# Tuning a minibinder against a DUF4288 protein

The target, a DUF4288 domain-containing protein from Paraglaciecola: MSARTMTEHTSPVGWYLGSYLLRLFELEDSTKDDPEKRFLSWENTVLVRAESKSHAYEKVVKIGREHDYPYKGGPEGVDVKWEFLGITELLAIYDDIEDGAELLWSESNRKLKNLKGRVLTKHQCLED

The starting minibinder, 64 residues long: VPRSREAQRRFHRAMSLLGRALRAGDEERIERLLEAAEEEMSPEDFEELKREFARVRAEWEAEQ

The two are predicted to dock like this:
Amino acid sequence: MSARTMTEHTSPVGWYLGSYLLRLFELEDSTKDDPEKRFLSWENTVLVRAESKSHAYEKVVKIGREHDYPYKGGPEGVDVKWEFLGITELLAIYDDIEDGAELLWSESNRKLKNLKGRVLTKHQCLED
Amino acid sequence: VPRSREAQRRFHRAMSLLGRALRAGDEERIERLLEAAEEEMSPEDFEELKREFARVRAEWEAEQ
Repeated sequence: MSARTMTEHTSPVGWYLGSYLLRLFELEDSTKDDPEKRFLSWENTVLVRAESKSHAYEKVVKIGREHDYPYKGGPEGVDVKWEFLGITELLAIYDDIEDGAELLWSESNRKLKNLKGRVLTKHQCLED
Repeated sequence: VPRSREAQRRFHRAMSLLGRALRAGDEERIERLLEAAEEEMSPEDFEELKREFARVRAEWEAEQ
């Protein structure tokens, strides 16, 4: 029995955190499918209420796909759209959603200097 | 007058968020997004945003 390979983590509070990736491209760009080309992208993170991780997945996909429509962008008014590329994160939430709730977590094992290298100062956090 | 790269990114972000709110039927979020855009954008860019969003909204509503 290989239950561990198919185990879905369930949120005891019925909330999940999901992230999805969008890219912006020009509809008439003949190079839009070039894997080496750079595109403006957004990675958005949302909370969804769901009965399971699978249910949460479907809700996050639906949310991400709601960006998929053409519009005229920029001073030249070129036709562009945001393309949903997929999910980049899906996590069960274990805390009640309130002040101080832990939403996103990860574990790593890194040299102290590299851990400190990730830390931002207050000034860096408040600067755009 | 050419838009800076930052202004262009603000425009595309605003359109993305407005589109999502529109398809979700979230009128309160649309209102908040437009208020934020008015404060962040030049008057010229904000007027362009309003015109383009109105066109997108009209097309989406006609398809319902």

The site centres on the target's stretch from Ile63 to Pro75, which includes His67, Tyr69 and Tyr71, alongside its Leu24, Leu40, Trp42 and Trp82. The binder meets this surface mainly with helices 1 and 3.

None of these binders was made or tested, so all structures and outcomes are computed. Each step mutates the best design so far, called the reference. Residues belong to the binder unless assigned to the target.

## Step 1: R13V and G19T

In helix 1, Arg13 rests on target Trp42, and Gly19's backbone hydrogen-bonds to target Tyr69. What do these mutations do to predicted affinity?

Result: They reduce it.

No reliable bound arrangement emerges. Both replacements branch close to the backbone, which may strain the helix, but their effects cannot be separated.

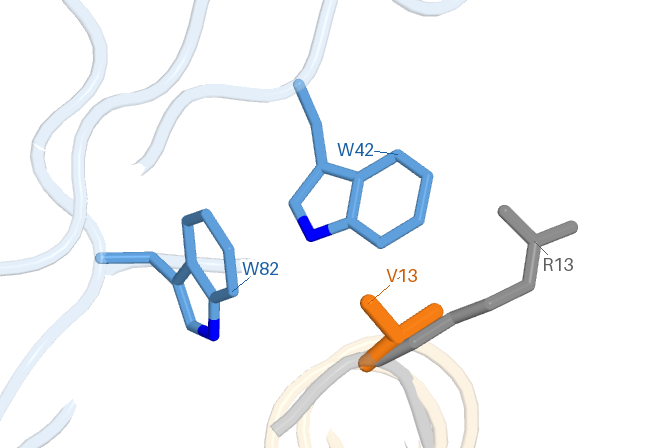
R13V overlaid on the reference pose near target Trp42 and Trp82, with the old side chain gray, the new one orange and target residues blue. Dashes in these pictures mark polar contacts in a single prediction; the text counts only contacts that most of the models share.

## Step 2: R23L and E52Q

Arg23 in helix 1 touches target Glu66. Glu52 in helix 3 lies against target Tyr71 and Lys72, hydrogen-bonding to the latter's backbone. How does the variant fare against the reference?

Result: It is predicted to fare worse.

Its placement is uncertain. Each mutation removes a charge beside an opposite one on the target, so lost attraction is a plausible cause.

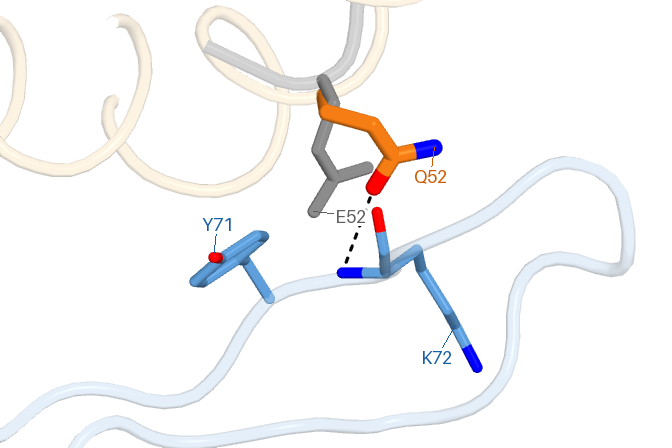
E52Q beside target Tyr71 and Lys72.

## Step 3: M15Y and E52Q

Met15 in helix 1 touches target Tyr71, and its backbone bonds to target Tyr69. Glu52 again starts beside target Lys72. Is predicted binding enhanced?

Result: No, it is diminished.

The new contacts are unclear. E52Q is a suspect after both setbacks, although tyrosine could also crowd position 15.

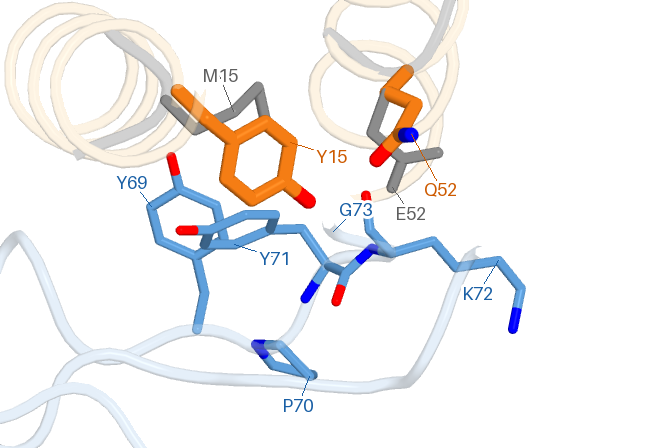
M15Y and E52Q overlaid on the reference pose along target Tyr69 to Gly73.

## Step 4: G19V and M41L

Gly19 offers target Tyr69 only its backbone, while Met41, in a loop, has no lasting target contact. True or false: these mutations boost predicted affinity?

Result: True, it rises greatly, and this becomes the reference.

Val19 nestles against target His67 and Tyr69. Arg23 gains hydrogen bonds to the backbone of target Arg65 and Asp68, and Trp60 meets target Tyr69, though Met15 loses its backbone bond. Leu41 stays off the interface.

Valine probably fills space that glycine left empty. The similarly shaped threonine of step 1 may have been too polar, or been undermined by R13V. Neither was tried alone.

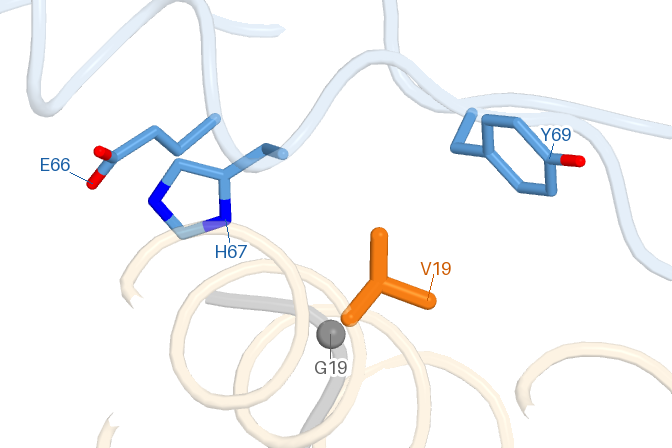
G19V among target Glu66, His67 and Tyr69.

## Step 5: L17Y and E52T

Leu17 in helix 1 leans on target Trp42, and Glu52 holds the backbone of target Lys72. Do the replacements bring stronger predicted binding?

Result: No, it weakens sharply.

The variant cannot be placed with confidence. Threonine may be too short to replace glutamate's bond, and tyrosine may fit poorly in leucine's space.

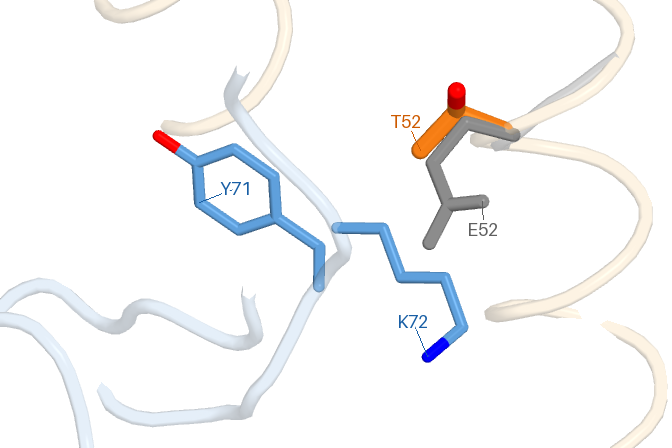
E52T overlaid on the reference pose by target Tyr71 and Lys72.

## Step 6: V56Q and E59R

In helix 3, Val56 sits against target Tyr69 and Tyr71, while Glu59 only grazes that Tyr69. What happens to predicted affinity?

Result: It falls.

Both new side chains bond to the backbone of target Pro70, and Gln56 still touches target Tyr69. However, position 56 leaves target Tyr71, and His12 and Ser16 lose hydrogen bonds to target Trp82 and His67, respectively. The gains on helix 3 may come at the expense of helix 1's fit.

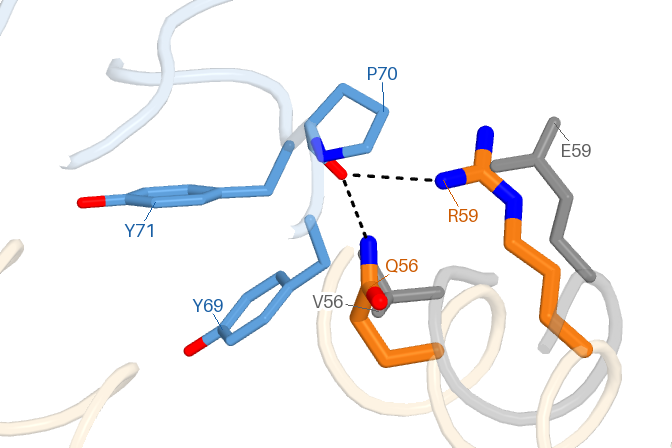
V56Q and E59R near target Tyr69, Pro70 and Tyr71.

## Step 7: E59W

Glu59, at the fringe of target Tyr69, now changes alone to tryptophan. How does this compare with the reference?

Result: It is predicted to fare far worse.

No dependable complex emerges, and the faint original contact does not explain why. An aromatic neighbour evidently does not guarantee that another ring will help.

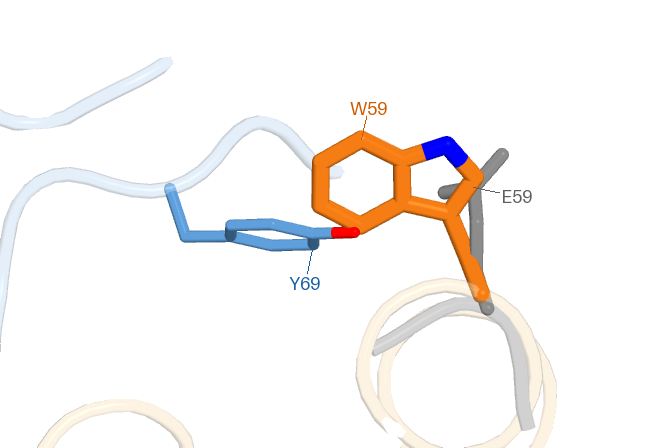
E59W overlaid on the reference pose beside target Tyr69.

## Step 8: S16A and L49A

Ser16 in helix 1 touches target Trp42 and Trp82, and bonds to target His67 through both side chain and backbone. Leu49 in helix 3 makes no consistent target contact. Is modelled binding enhanced?

Result: Yes, and both mutations carry forward.

Ala16 keeps the tryptophan contacts and the backbone bond, while Ala49 stays off the interface. Alanine favors helices and may suit these aromatic surroundings well enough to offset the lost hydroxyl bond, though L49A could also contribute.

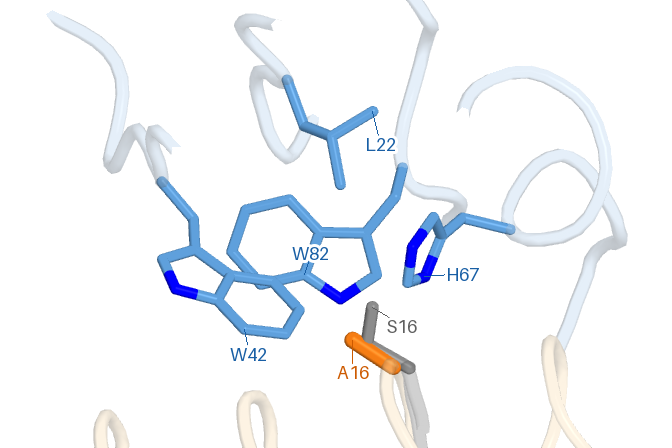
S16A among target Leu22, Trp42, His67 and Trp82.

## Step 9: H12V and R55Y

His12 in helix 1 touches target Leu24, Tyr71, Gly73 and Trp82, with its side chain hydrogen-bonded to that tyrosine. Arg55 in helix 3 skims target Tyr71 and Lys72. True or false: this pair raises predicted affinity?

Result: False; it drops steeply.

The bound geometry is unresolved. Valine cannot supply histidine's side-chain hydrogen bond, a likely cost, but R55Y may share the blame.

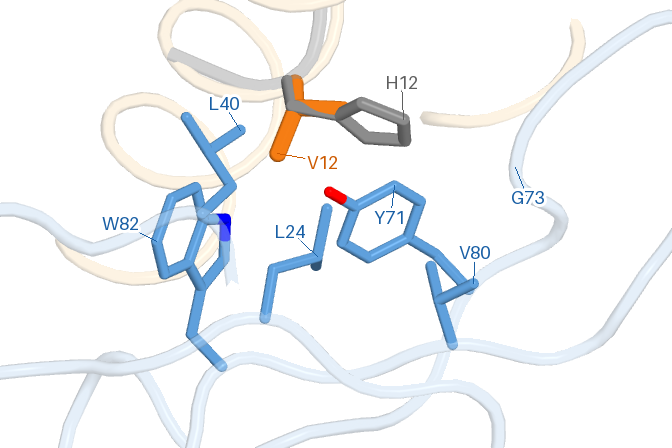
H12V overlaid on the reference pose near target Leu24, Tyr71 and Trp82.

## Step 10: R9K and E52R

Arg9 in helix 1 contacts target Leu40, and Glu52 adjoins target Tyr71 and Lys72. Do these mutations strengthen predicted binding?

Result: No, it becomes much weaker.

Lys9 keeps its contact. Arg52 leaves target Tyr71 and bonds to the backbone of target Gly74 instead of Lys72, while Phe11 and His12 lose target Gly73. Placing a positive charge beside the target's lysine seems the likelier problem.

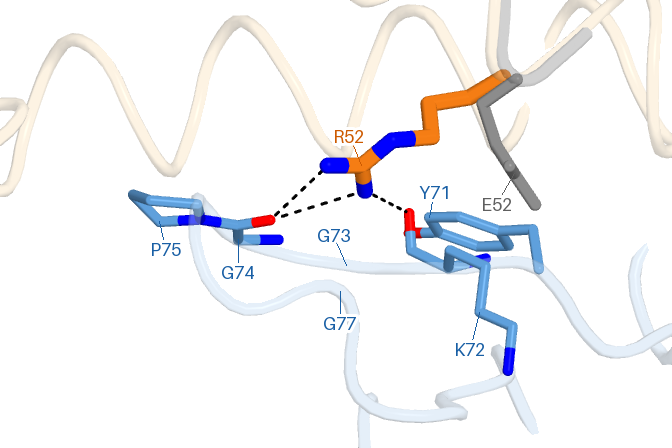
E52R alongside target Tyr71 to Pro75.

## Step 11: R13G and A24M

In helix 1, Arg13 now only brushes target Trp42 and Trp82, and Ala24 just reaches target Glu66. What does this pair do to predicted affinity?

Result: It reduces it greatly.

There is no trustworthy pose, and such light contacts explain little. Glycine's flexibility may destabilize the main binding helix.

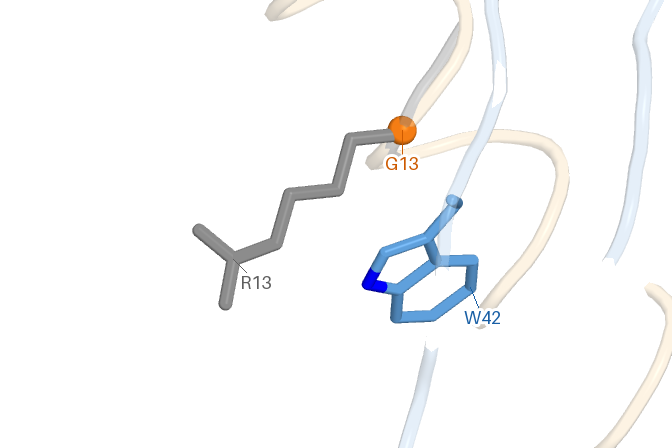
R13G overlaid on the reference pose by target Trp42.

## Step 12: H12D

His12, set among target Leu24, Tyr71, Gly73 and Trp82, becomes a smaller, acidic residue. How does the variant fare?

Result: About equally in the prediction, so the reference keeps histidine.

Asp12 preserves the hydrogen bonds to target Tyr71 and Trp82 and adds one to the backbone of target Gly74. Gln8 also engages target Gly74 and Pro75. Reduced packing at positions 11 and 12 may cancel these gains.

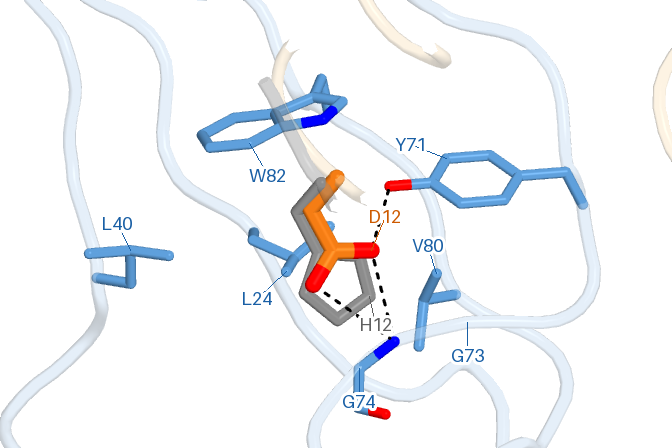
H12D among target Leu24, Tyr71, Gly74 and Trp82.

## Step 13: A16Q and E59A

Ala16 is tucked against target Trp42 and Trp82, while Glu59 hardly reaches target Tyr69. Is computed binding enhanced?

Result: No, it is greatly diminished.

No clear binding mode appears. Glutamine is probably too large for a space that accepts serine and alanine, though losing Glu59 may matter too.

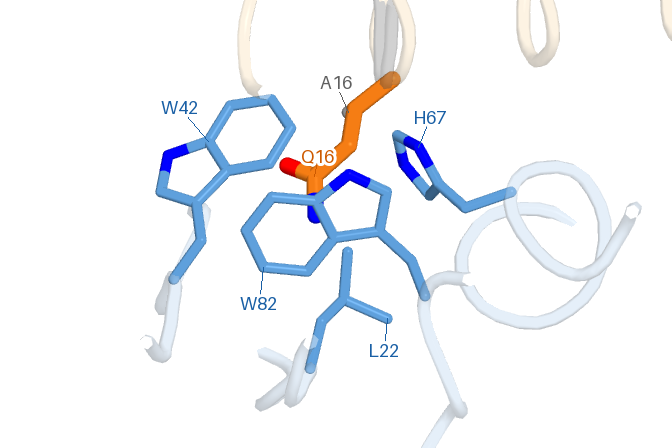
A16Q overlaid on the reference pose near target Trp42, His67 and Trp82.

## Step 14: H12D and L33A

His12, bonded to target Tyr71, again becomes aspartate. Leu33 in helix 2 has no persistent target contact. True or false: this combination boosts predicted affinity?

Result: True, it goes up, and both mutations join the reference.

Asp12 and Gln8 make the contacts seen in step 12, with Asp12 also resting on target Trp82. Since H12D alone was neutral, L33A appears to make the difference, by itself or with aspartate. Ala33 stays off the interface, so its effect is presumably indirect.

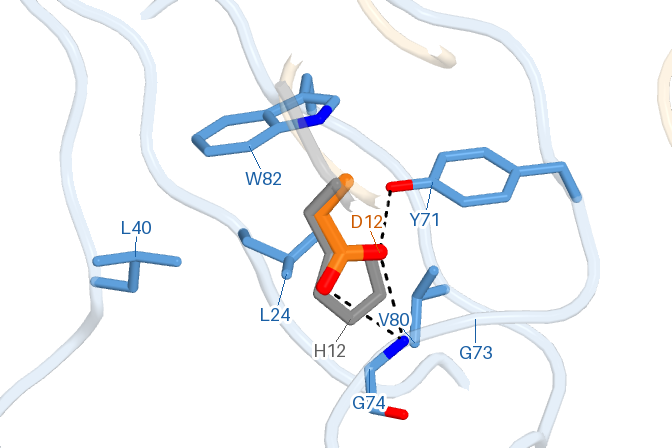
H12D with target Leu24, Leu40, Tyr71, Gly74 and Trp82.

## Step 15: R20K and W60I

Arg20 in helix 1 spans target Ile63, Glu66 and His67, while Trp60 in helix 3 lies on target Tyr69. Does stronger predicted binding follow?

Result: No, it weakens markedly.

Lys20 loses target Ile63. Ile60 still touches target Tyr69, but binder Glu63 no longer does, and Arg23 loses its bond to target Arg65. Both replacements may be too small to support this network.

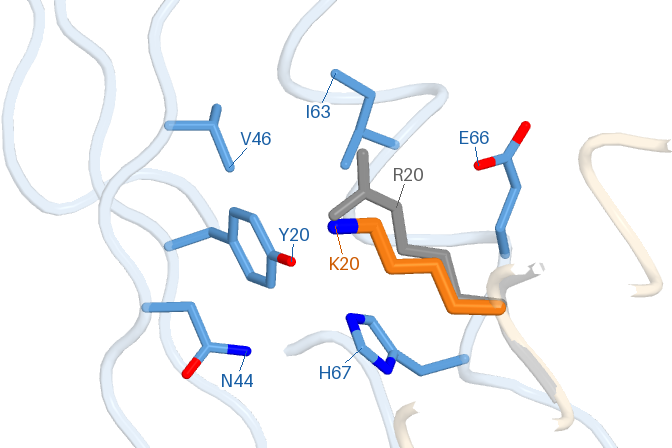
R20K near target Tyr20, Ile63, Glu66 and His67.

## Step 16: D12S

Asp12's side chain hydrogen-bonds to target Tyr71 and the backbone of target Gly74. What does serine do to predicted affinity?

Result: It lowers it sharply.

The binder's position becomes uncertain. Serine is polar, but probably too short to reach the partners available to aspartate or histidine.

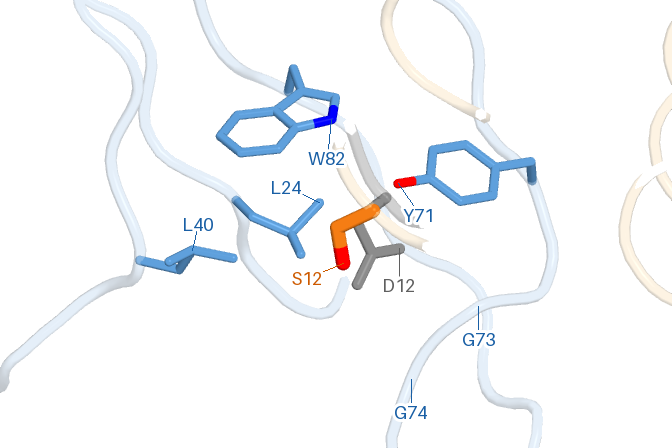
D12S overlaid on the reference pose near target Tyr71, Gly74 and Trp82.

## Step 17: Q8A

Gln8 in helix 1 touches target Gly74 and Pro75 and bonds to that glycine's backbone. How does alanine compare?

Result: It is predicted to fare better and is kept.

Ala8 still touches both residues. Arg3 now hydrogen-bonds to their backbones, and Phe11 regains target Gly73, although Val19 loses target Tyr69. The smaller side chain may let the binder's N-terminal loop settle closer.

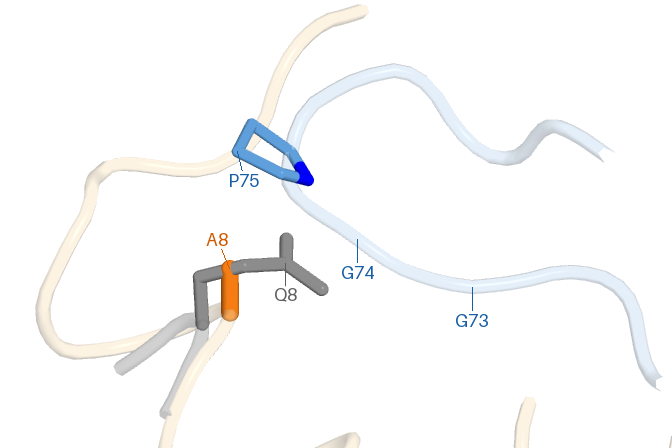
Q8A beside target Gly73, Gly74 and Pro75.

## The final design: Q8A, H12D, S16A, G19V, L33A, M41L and L49A

The best design overall comes from step 17: VPRSREAARRFDRAMALLVRALRAGDEERIERALEAAEEELSPEDFEEAKREFARVRAEWEAEQ

It is predicted to bind far better than the starting design, with a confidently modelled interface.

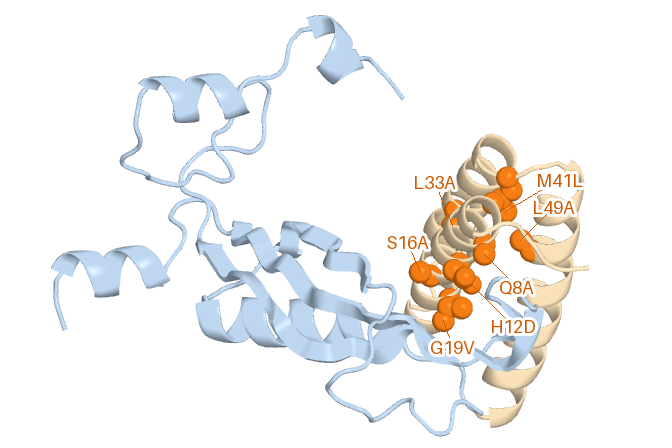
The final complex, with the target pale blue, the binder pale orange and the mutated side chains as orange spheres.

## What this target wants

The predictions favor a close-fitting helix 1, with alanine at 8 against target Gly74 and Pro75, alanine at 16 against target Trp42 and Trp82, and valine at 19 against target His67. Of these, only Q8A was tried alone. Position 12 appears to need a side chain that can hydrogen-bond to target Tyr71, as aspartate and histidine do.

They also favor keeping Leu17 on target Trp42, the long Arg20 and Arg23 around target Glu66, acidic Glu52 beside target Lys72, and hydrophobic Val56 and Trp60 on target Tyr69. These preferences rest on paired mutations, so each is tentative.

The clearest predicted penalties are for serine at 12 and tryptophan at 59. Paired mutations also argue against bulk at 16, valine or glycine at 13, and removing or reversing the charge at 52. An added hydrogen bond is not enough to improve predicted binding, and a smaller side chain can do better even when it gives one up.